A lysine on a helix of the tail terminator, the target here, pairs with both an aspartate and a glutamate of the starting antibody Fv. All structures and binding effects described here are computed, not measured.

Target: MDRRLQLHEKLLAIVPNVYFQQPPSKGMTYPCIVYKRDADSTNHANNSVYRSKKRYQVEVIDRNPDSEIPDAVSKLPYCSFARFFVVDNLNHDVYNLYF

Starting design: VH: EVQLVQSGAEVKKPGESLKISCKGSGYDFEDYSAAWVRQMPGKGLEWMGMIYPEVAFNRYSPSFQGQVTISADKSITTAYLQWSSLKASDTAMYYCARFYRIFEYKDQYWGQGTLVTVSS VL: DIVMTQTPLSSPVTLGQPASISCRSSQSLELDVDLTALSWLQQRPGQPPRLLIYKASNRYSGVPDRFSGSGAGTDFTLKISRVEAEDVGVYYCMQTFDTRHTFGGGTKVEIK

This is the structural model for those sequences.
């Protein structure tokens, strides 16, 4: 199976709504995860595990400020917190993930 | 080859605790959700809940939330289904299964089942 | 949770004749283009269930071509073109659209 699709399946194990790169034109359903390819960081270039992986930005979007989804995503291997923000009463927890 | 091997049949009395196991092999255990399915005698299949071992994330069917605990031990590639206090109505066959939602052609494997009998 | 309704509950069939099983979901099972989250399972007497059909119409490896699945949205059908003795058992539809999977009530196929 394509590694991107493997990642997609892993995210679907955590939340029902997962979108790759572009939100659907019909609008998004929350809670959800939106993820996209990102530029690889040179800070990990000398580690063979990181060189064999693609870098993704993974964004958890949920109206519930006490959501359990960010904690689950943060436990994925090679996943680190990037930033948090709120827009239109939606909580955004953003992670960098190598996969 | 992917295999799910369950612990043996159990005969218990009401009020006793029980933990049954499902050992996965032939795949990267932590990468796939494991589910438990109940089949009461002469009845259909009921999805009880799941665990995603990589992040220890659980989901339960509403009928089973608070009634059982689903867990996993990644070091021995084993998922568990546990009762703190069995009832006679827990008499059933219990299957573990590995499911993907939609993206894998080989999205299901089933264990052989564990018969649990709870009677006075 | 998504309710899966199967009909008939029992399907006694003359050997060599067709069988048809219907499954209806309480909501659409279409996740994306060509991504229908509907499976059909077979449970032979005394055995665990096994996968027959995935994504509504795709036969799993080793499943005879007399089994076919069809349908989309909320209405799905499993057909057995010529029932054989080994096809006796209970058939279930299952949705994997939601993280909380659900099964249909089952359809018993038996030789009359």
């Amino acid at each position: 199976m394509d590694r991107r699709l493997q990642l997609h399946e892993k995210l679907l194990a955590i939340v029902p709504n997962v979108y790759f790169q572009q939100p659907p034109s019909k609008g998004m359903t929350y809670p959800c995860i939106v993820y996209k390819r990102d530029a690889d960081s040179t800070n990990h270039a000398n580690n063979s595990v990181y060189r064999s992986k693609k870098r993704y930005q993974v964004e958890v979007i949920d109206r519930n400020p006490d959501s359990e989804i960010p904690d689950a995503v943060s436990k994925l291997p090679y996943c680190s917190f990037a930033r948090f923000f709120v827009v239109d009463n939606l909580n955004h927890d953003v992670y960098n993930l190598y996969f | 080859e992917v295999q799910l091997v369950q612990s043996g049949a159990e005969v218990k009395k009401p009020g006793e605790s029980l933990k049954i196991s499902c050992k996965g092999s032939g795949y990267d255990f932590e990468d796939y959700s494991a589910a438990w399915v109940r089949q009461m005698p002469g009845k259909g299949l009921e999805w009880m809940g799941m665990i995603y071992p990589e992040v220890a994330f659980n989901r339960y069917s509403p009928s089973f939330q608070g009634q059982v605990t689903i867990s996993a031990d990644k070091s021995i590639t084993t998922a568990y289904l546990q009762w703190s206090s069995l009832k006679a109505s827990d008499t059933a066959m219990y299957y573990c299964a590995r499911f993907y939602r939609i993206f894998e052609y080989k999205d299901q494997y089933w264990g052989q089942g564990t018969l649990v009998t709870v009677s006075s | 949770d998504i309710v899966m309704t199967q009909t008939p509950l029992s399907s006694p069939v003359t050997l060599g004749q067709p069988a048809s099983i219907s499954c209806r979901s309480s909501q659409s099972l279409e996740l994306d283009v060509d991504l229908t989250a509907l499976s059909w399972l077979q449970q032979r007497p005394g055995q665990p269930p096994r996968l027959l059909i995935y994504k509504a119409s795709n036969r799993y490896s080793g499943v005879p071509d007399r089994f076919s699945g069809s349908g989309a949205g909320t209405d799905f059908t499993l057909k057995i073109s010529r029932v054989e003795a080994e096809d006796v058992g209970v058939y279930y539809c299952m949705q994997t659209f939601d993280t909380r999977h659900t099964f249909g009530g089952g359809t018993k196929v038996e030789i009359k």

H: and L: mark the antibody's heavy and light chains, each numbered sequentially; unprefixed residues belong to the target. Each candidate is built on and compared with the baseline, the best design so far.

## Candidate 1

What follows from the charge reversals H:D31R/H:R59E, in CDR-H1 and CDR-H2?

Result: Computed binding goes down sharply. H:D31 forms a salt bridge with K10, while H:R59 only grazes I14. The candidate cannot be placed reliably, so repulsion between the new arginine and K10 is only an inference.

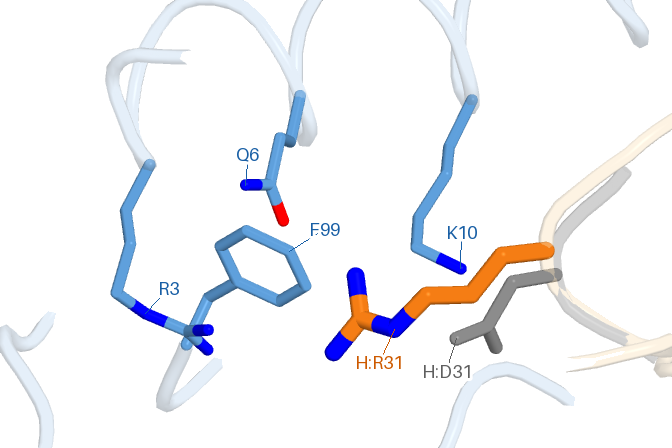
H:D31R near K10, overlaid on the baseline pose, with the old side chain gray, the new one orange and target residues blue. Only one of the repeated predictions is pictured each time, with dashes for its possible hydrogen bonds; the text counts only contacts that most of the models share.

## Candidate 2

How does H:N58T/L:L31Y, in CDR-H2 and CDR-L1, fare?

Result: It is predicted to improve binding greatly, and both substitutions enter the baseline. L:L31 has no lasting contact, whereas the longer, hydroxyl-bearing tyrosine hydrogen-bonds to H8. Neither H:N58 nor H:T58 steadily engages the target, so the tyrosine is the likelier contributor, though it is not tested alone.

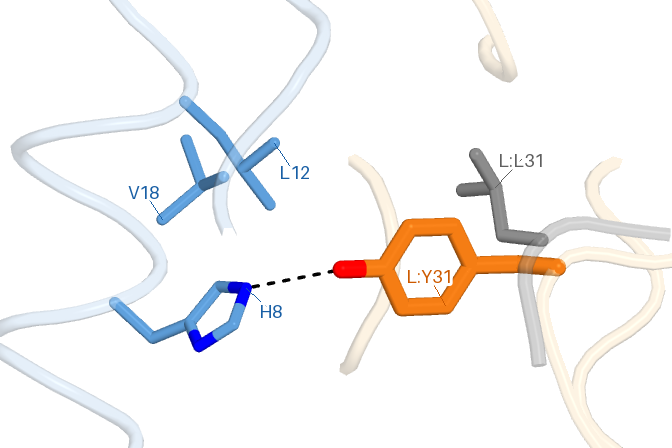
L:L31Y with H8, L12 and V18.

## Candidate 3

What if H:D31E/H:R59S lengthens the acid and shrinks the arginine?

Result: The predicted effect is negative. Glutamate keeps the charge but loses the K10 salt bridge, suggesting that geometry matters too. H:S59 makes no steady contact, and H:F103 loses its packing against H8.

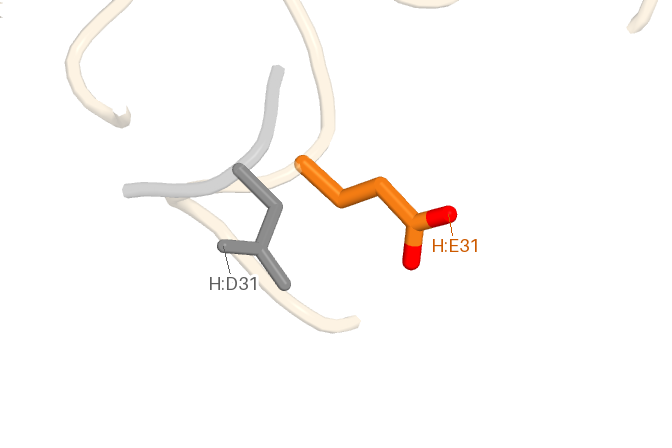
H:D31E, with the old binder overlaid on the new pose and no target residue near enough to draw.

## Candidate 4

How does the target respond to H:F57L/H:F103Y, in CDR-H2 and CDR-H3?

Result: Computed binding goes up, and both substitutions are carried forward. Leucine covers I14, E68 and A72 as the ring does. H:Y103 gives up M1 but retains L5, H8 and E9, including a backbone hydrogen bond to E9. Nearby, H:V55 gains I14 and H:R101 bonds to the V15 backbone, so the benefit may come from the loops settling differently.

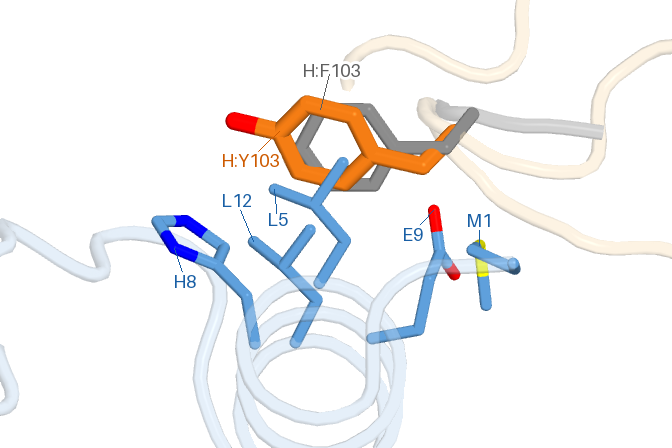
H:F103Y with M1, L5, H8 and E9.

## Candidate 5

What does H:S33N/H:E54R, in CDR-H1 and CDR-H2, do?

Result: It is predicted to impair binding severely. H:N33, like the serine, just brushes A13. H:R54 lies against L76 and P77, but the glutamate's salt bridge to K10 is gone, and H:D31 and H:Y52 lose their K10 bridge and packing. A positive charge probably unsettles this cluster.

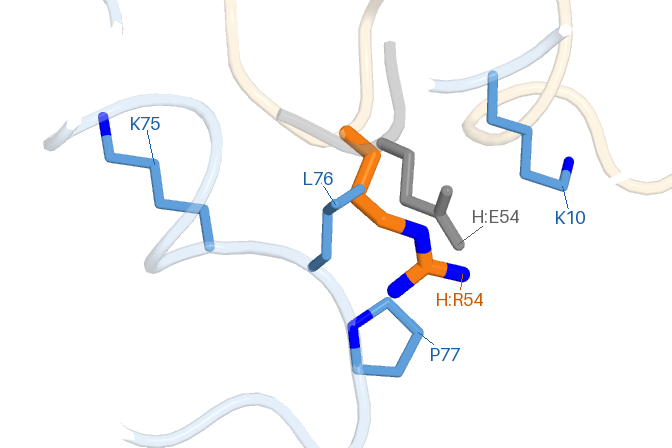
H:E54R with K10, L76 and P77.

## Candidate 6

What happens when H:E54Y/L:Y31V adds one tyrosine and removes another?

Result: The predicted effect is strongly negative. H:Y54 rests against K10, L76 and P77 but cannot form a salt bridge. The short L:V31 forfeits packing against L12 and hydrogen bonds to H8 and the V18 backbone. Either loss could be responsible.

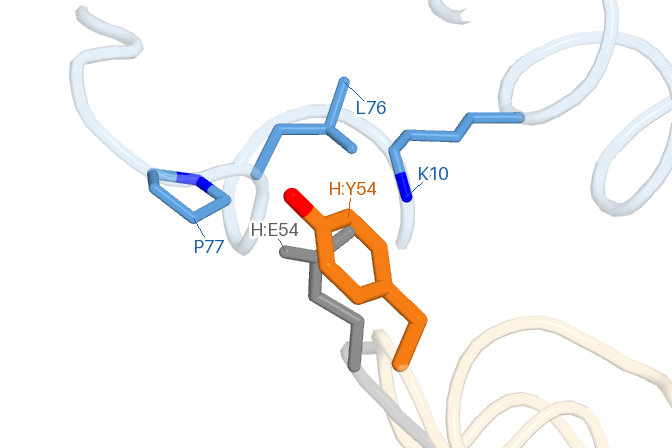
H:E54Y with K10, L76 and P77.

## Candidate 7

How do the added charges of H:S33E/H:Y103R play out?

Result: Computed binding goes down steeply. H:E33 finds no stable partner. H:R103 keeps the backbone bond to E9, which needs no particular side chain, but loses the ring's packing against L5, H8 and E9. H:Y100 and H:R101 also lose E9 contacts, suggesting a wider disturbance of CDR-H3.

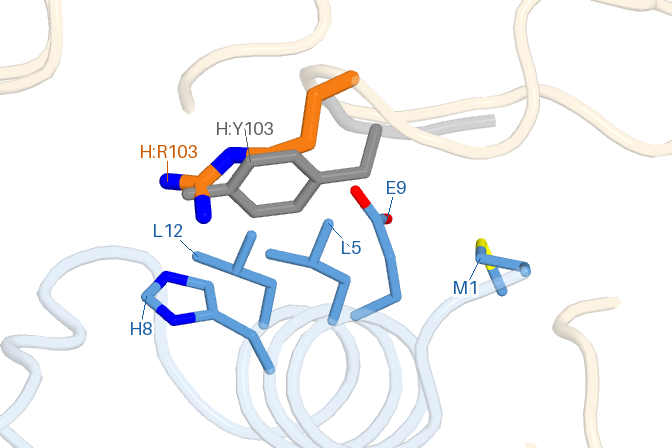
H:Y103R with L5, H8 and E9.

## Candidate 8

What comes of the aromatic pair H:D31Y/L:Y31F?

Result: This candidate is predicted to impair binding greatly. It has no dependable pose, so its contacts are unknown. Chemically, it removes an acid that pairs with K10 and the hydroxyl that presumably links L:Y31 to H8 and V18.

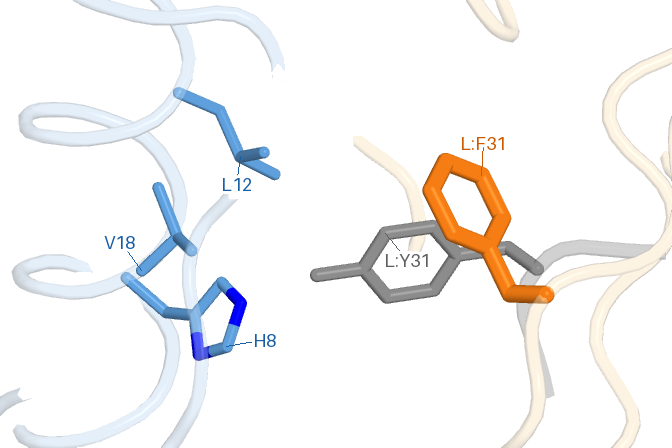
L:Y31F overlaid on the baseline pose, with H8, L12 and V18.

## Candidate 9

Within CDR-H3, what is the effect of H:I102P/H:E104Q?

Result: Computed binding goes down. Proline still touches L12 but, lacking an amide hydrogen, loses the backbone bond to E9; H:R101 loses its own as well. H:Q104 keeps M1 and adds hydrogen bonds to E9, apparently too little to compensate.

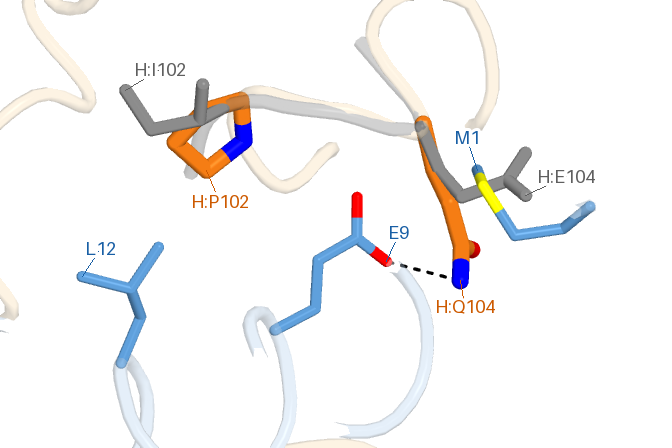
H:I102P/H:E104Q with M1, E9 and L12.

## Candidate 10

What if H:D31S/H:E104F replaces two acids?

Result: Computed binding is essentially unchanged, and the baseline stays. Serine trades the K10 salt bridge for a backbone hydrogen bond, while phenylalanine extends the packing from M1 to L5, Q6 and E9. A loss and a gain may cancel, or both may be minor.

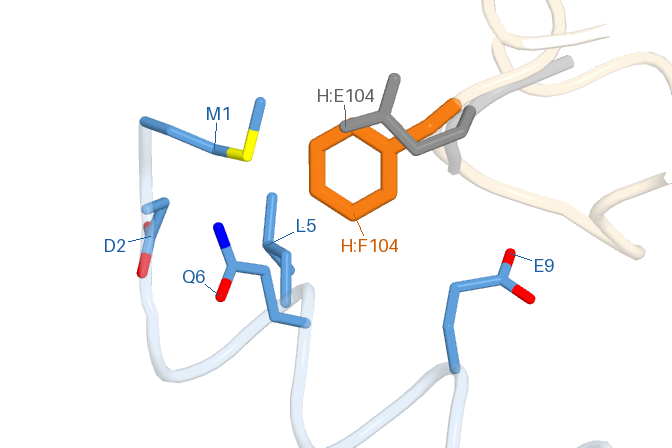
H:E104F with M1, L5, Q6 and E9.

## Candidate 11

Where does H:V55P/H:Y103R, in CDR-H2 and CDR-H3, lead?

Result: The predicted effect is large and negative, and no reliable pose emerges. In the baseline, H:V55 nestles among I14, A72, K75 and L76. Proline may distort that loop, but H:Y103R also appears in candidate 7 and could account for the drop.

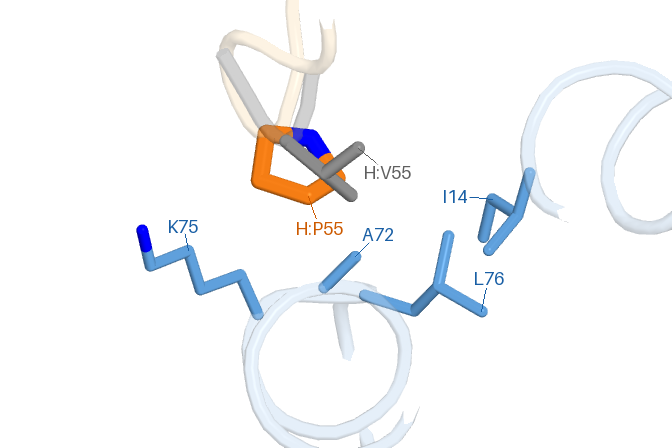
H:V55P overlaid on the baseline pose, with I14, A72, K75 and L76.

## Candidate 12

How does CDR-H2 take H:L57Y/H:R59D?

Result: Computed binding goes far down. In this baseline, H:R59 bonds to the I14 backbone and forms a salt bridge with E68; aspartate does neither and may repel E68. H:Y57 touches I14 and bonds to its backbone, but abandons E68 and A72.

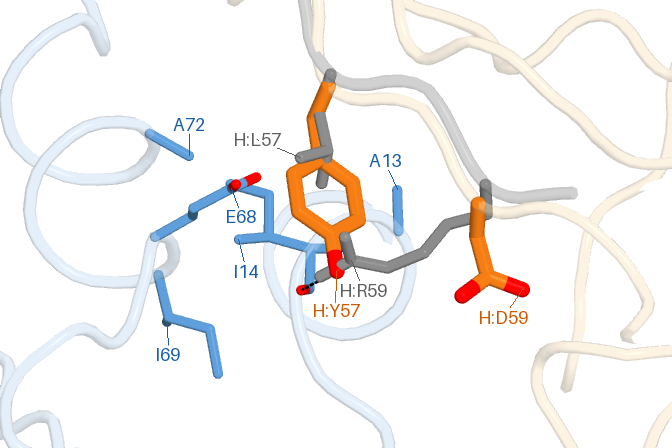
H:L57Y/H:R59D with I14, E68 and A72.

## Candidate 13

What about the nonpolar substitutions H:L57V/H:Y103M?

Result: They are predicted to impair binding heavily. The shorter valine only skims A13, I14 and A72, and methionine meets Q6 instead of L5, H8 and E9. The H:R59 salt bridge also breaks. Reach and shape seem to count beyond hydrophobicity.

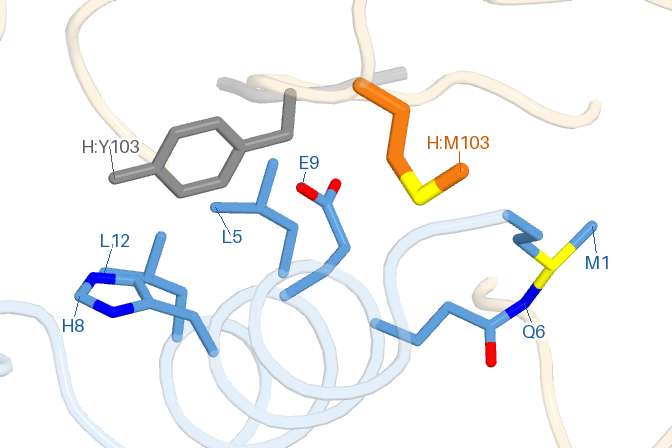
H:Y103M with L5, Q6, H8 and E9.

## Candidate 14

What changes when H:E54D/L:D98S trims side chains in CDR-H2 and CDR-L3?

Result: The predicted effect is strongly negative. L:D98 is only marginally in touch with P16, so one suspects that the shorter H:D54 struggles to reach K10. Without a trustworthy pose, contacts cannot confirm this.

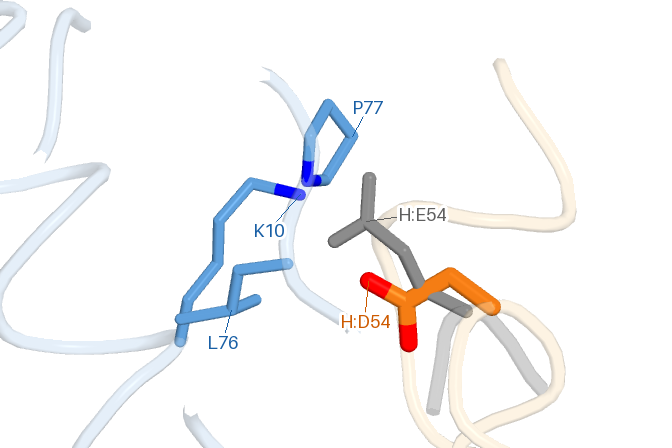
H:E54D overlaid on the baseline pose, with K10, L76 and P77.

## Candidate 15

How does H:E54R/H:Y103D compare with the baseline?

Result: Computed binding goes down sharply, and the placement is uncertain. In the baseline geometry, arginine would face K10 and aspartate would sit near E9, plausibly replacing a salt bridge and ring packing with repulsion.

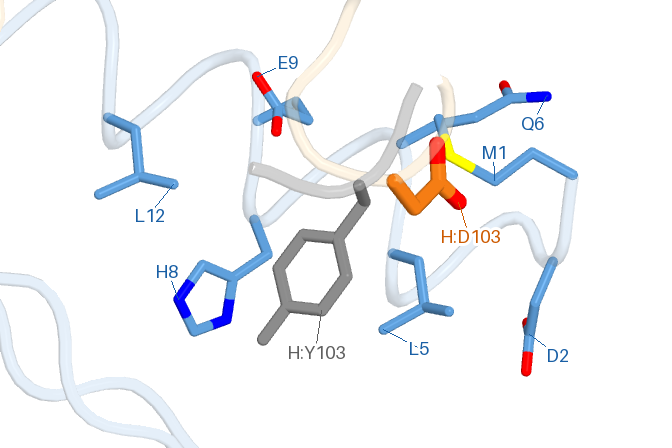
H:Y103D overlaid on the baseline pose, with L5, H8 and E9.

## Candidate 16

What happens when H:R59H/H:R101K exchanges arginines in CDR-H2 and CDR-H3?

Result: The pair is predicted to impair binding greatly. H:H59 bonds to the A13 backbone in place of the links to I14 and E68. H:K101 merely lies against E9, losing arginine's hydrogen bonds to the backbone of L12, V15 and P16. Lysine keeps the charge but probably cannot imitate the broad guanidinium group.

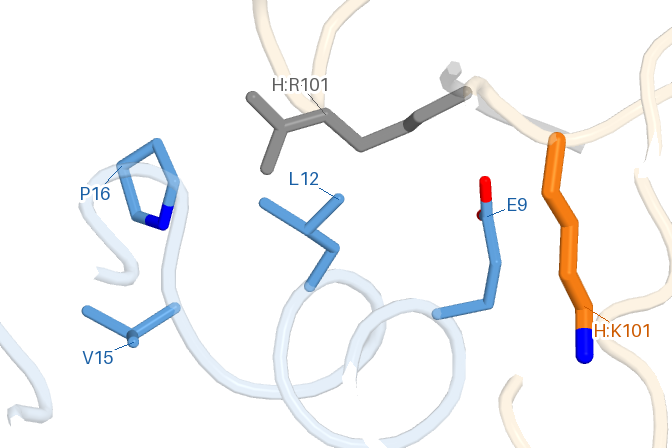
H:R101K with E9, L12, V15 and P16.

## What the target wants

The best design overall is candidate 4, carrying H:F57L/H:N58T/H:F103Y/L:L31Y, with predicted binding far above that of the start.

Final design: VH: EVQLVQSGAEVKKPGESLKISCKGSGYDFEDYSAAWVRQMPGKGLEWMGMIYPEVALTRYSPSFQGQVTISADKSITTAYLQWSSLKASDTAMYYCARFYRIYEYKDQYWGQGTLVTVSS VL: DIVMTQTPLSSPVTLGQPASISCRSSQSLEYDVDLTALSWLQQRPGQPPRLLIYKASNRYSGVPDRFSGSGAGTDFTLKISRVEAEDVGVYYCMQTFDTRHTFGGGTKVEIK

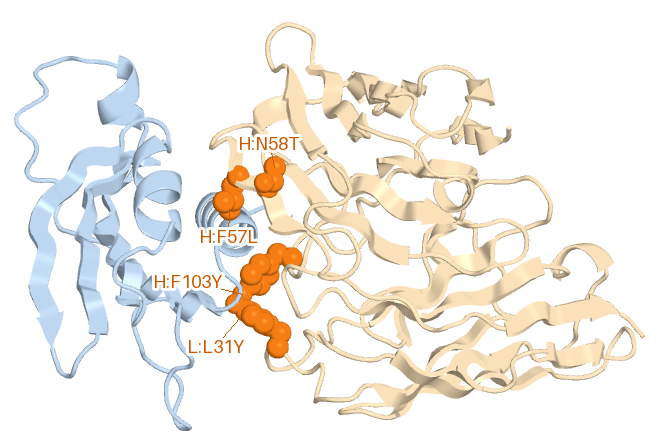
The final complex, with the target pale blue, the binder pale orange and side chains that differ from the start as orange spheres.

Because substitutions come in pairs, preferences at single positions are inferred. Around K10, the predictions favor glutamate at H:54, with H:Y52 packed alongside, and a small polar residue at H:31: aspartate, or serine when accompanied by H:E104F. Over I14 and A72 they favor the aliphatic H:V55 and H:L57, with H:R59 reaching E68.

Along L5, H8 and E9, they favor an aromatic ring at H:103 and a CDR-H3 backbone free to bond to E9. Exposed target backbone from L12 to V18 is best met by arginine at H:101 and tyrosine at L:31. The predictions argue against charge reversals near K10 or E68, prolines at H:55 or H:102, and assuming that a side chain of the same charge will make the same contacts.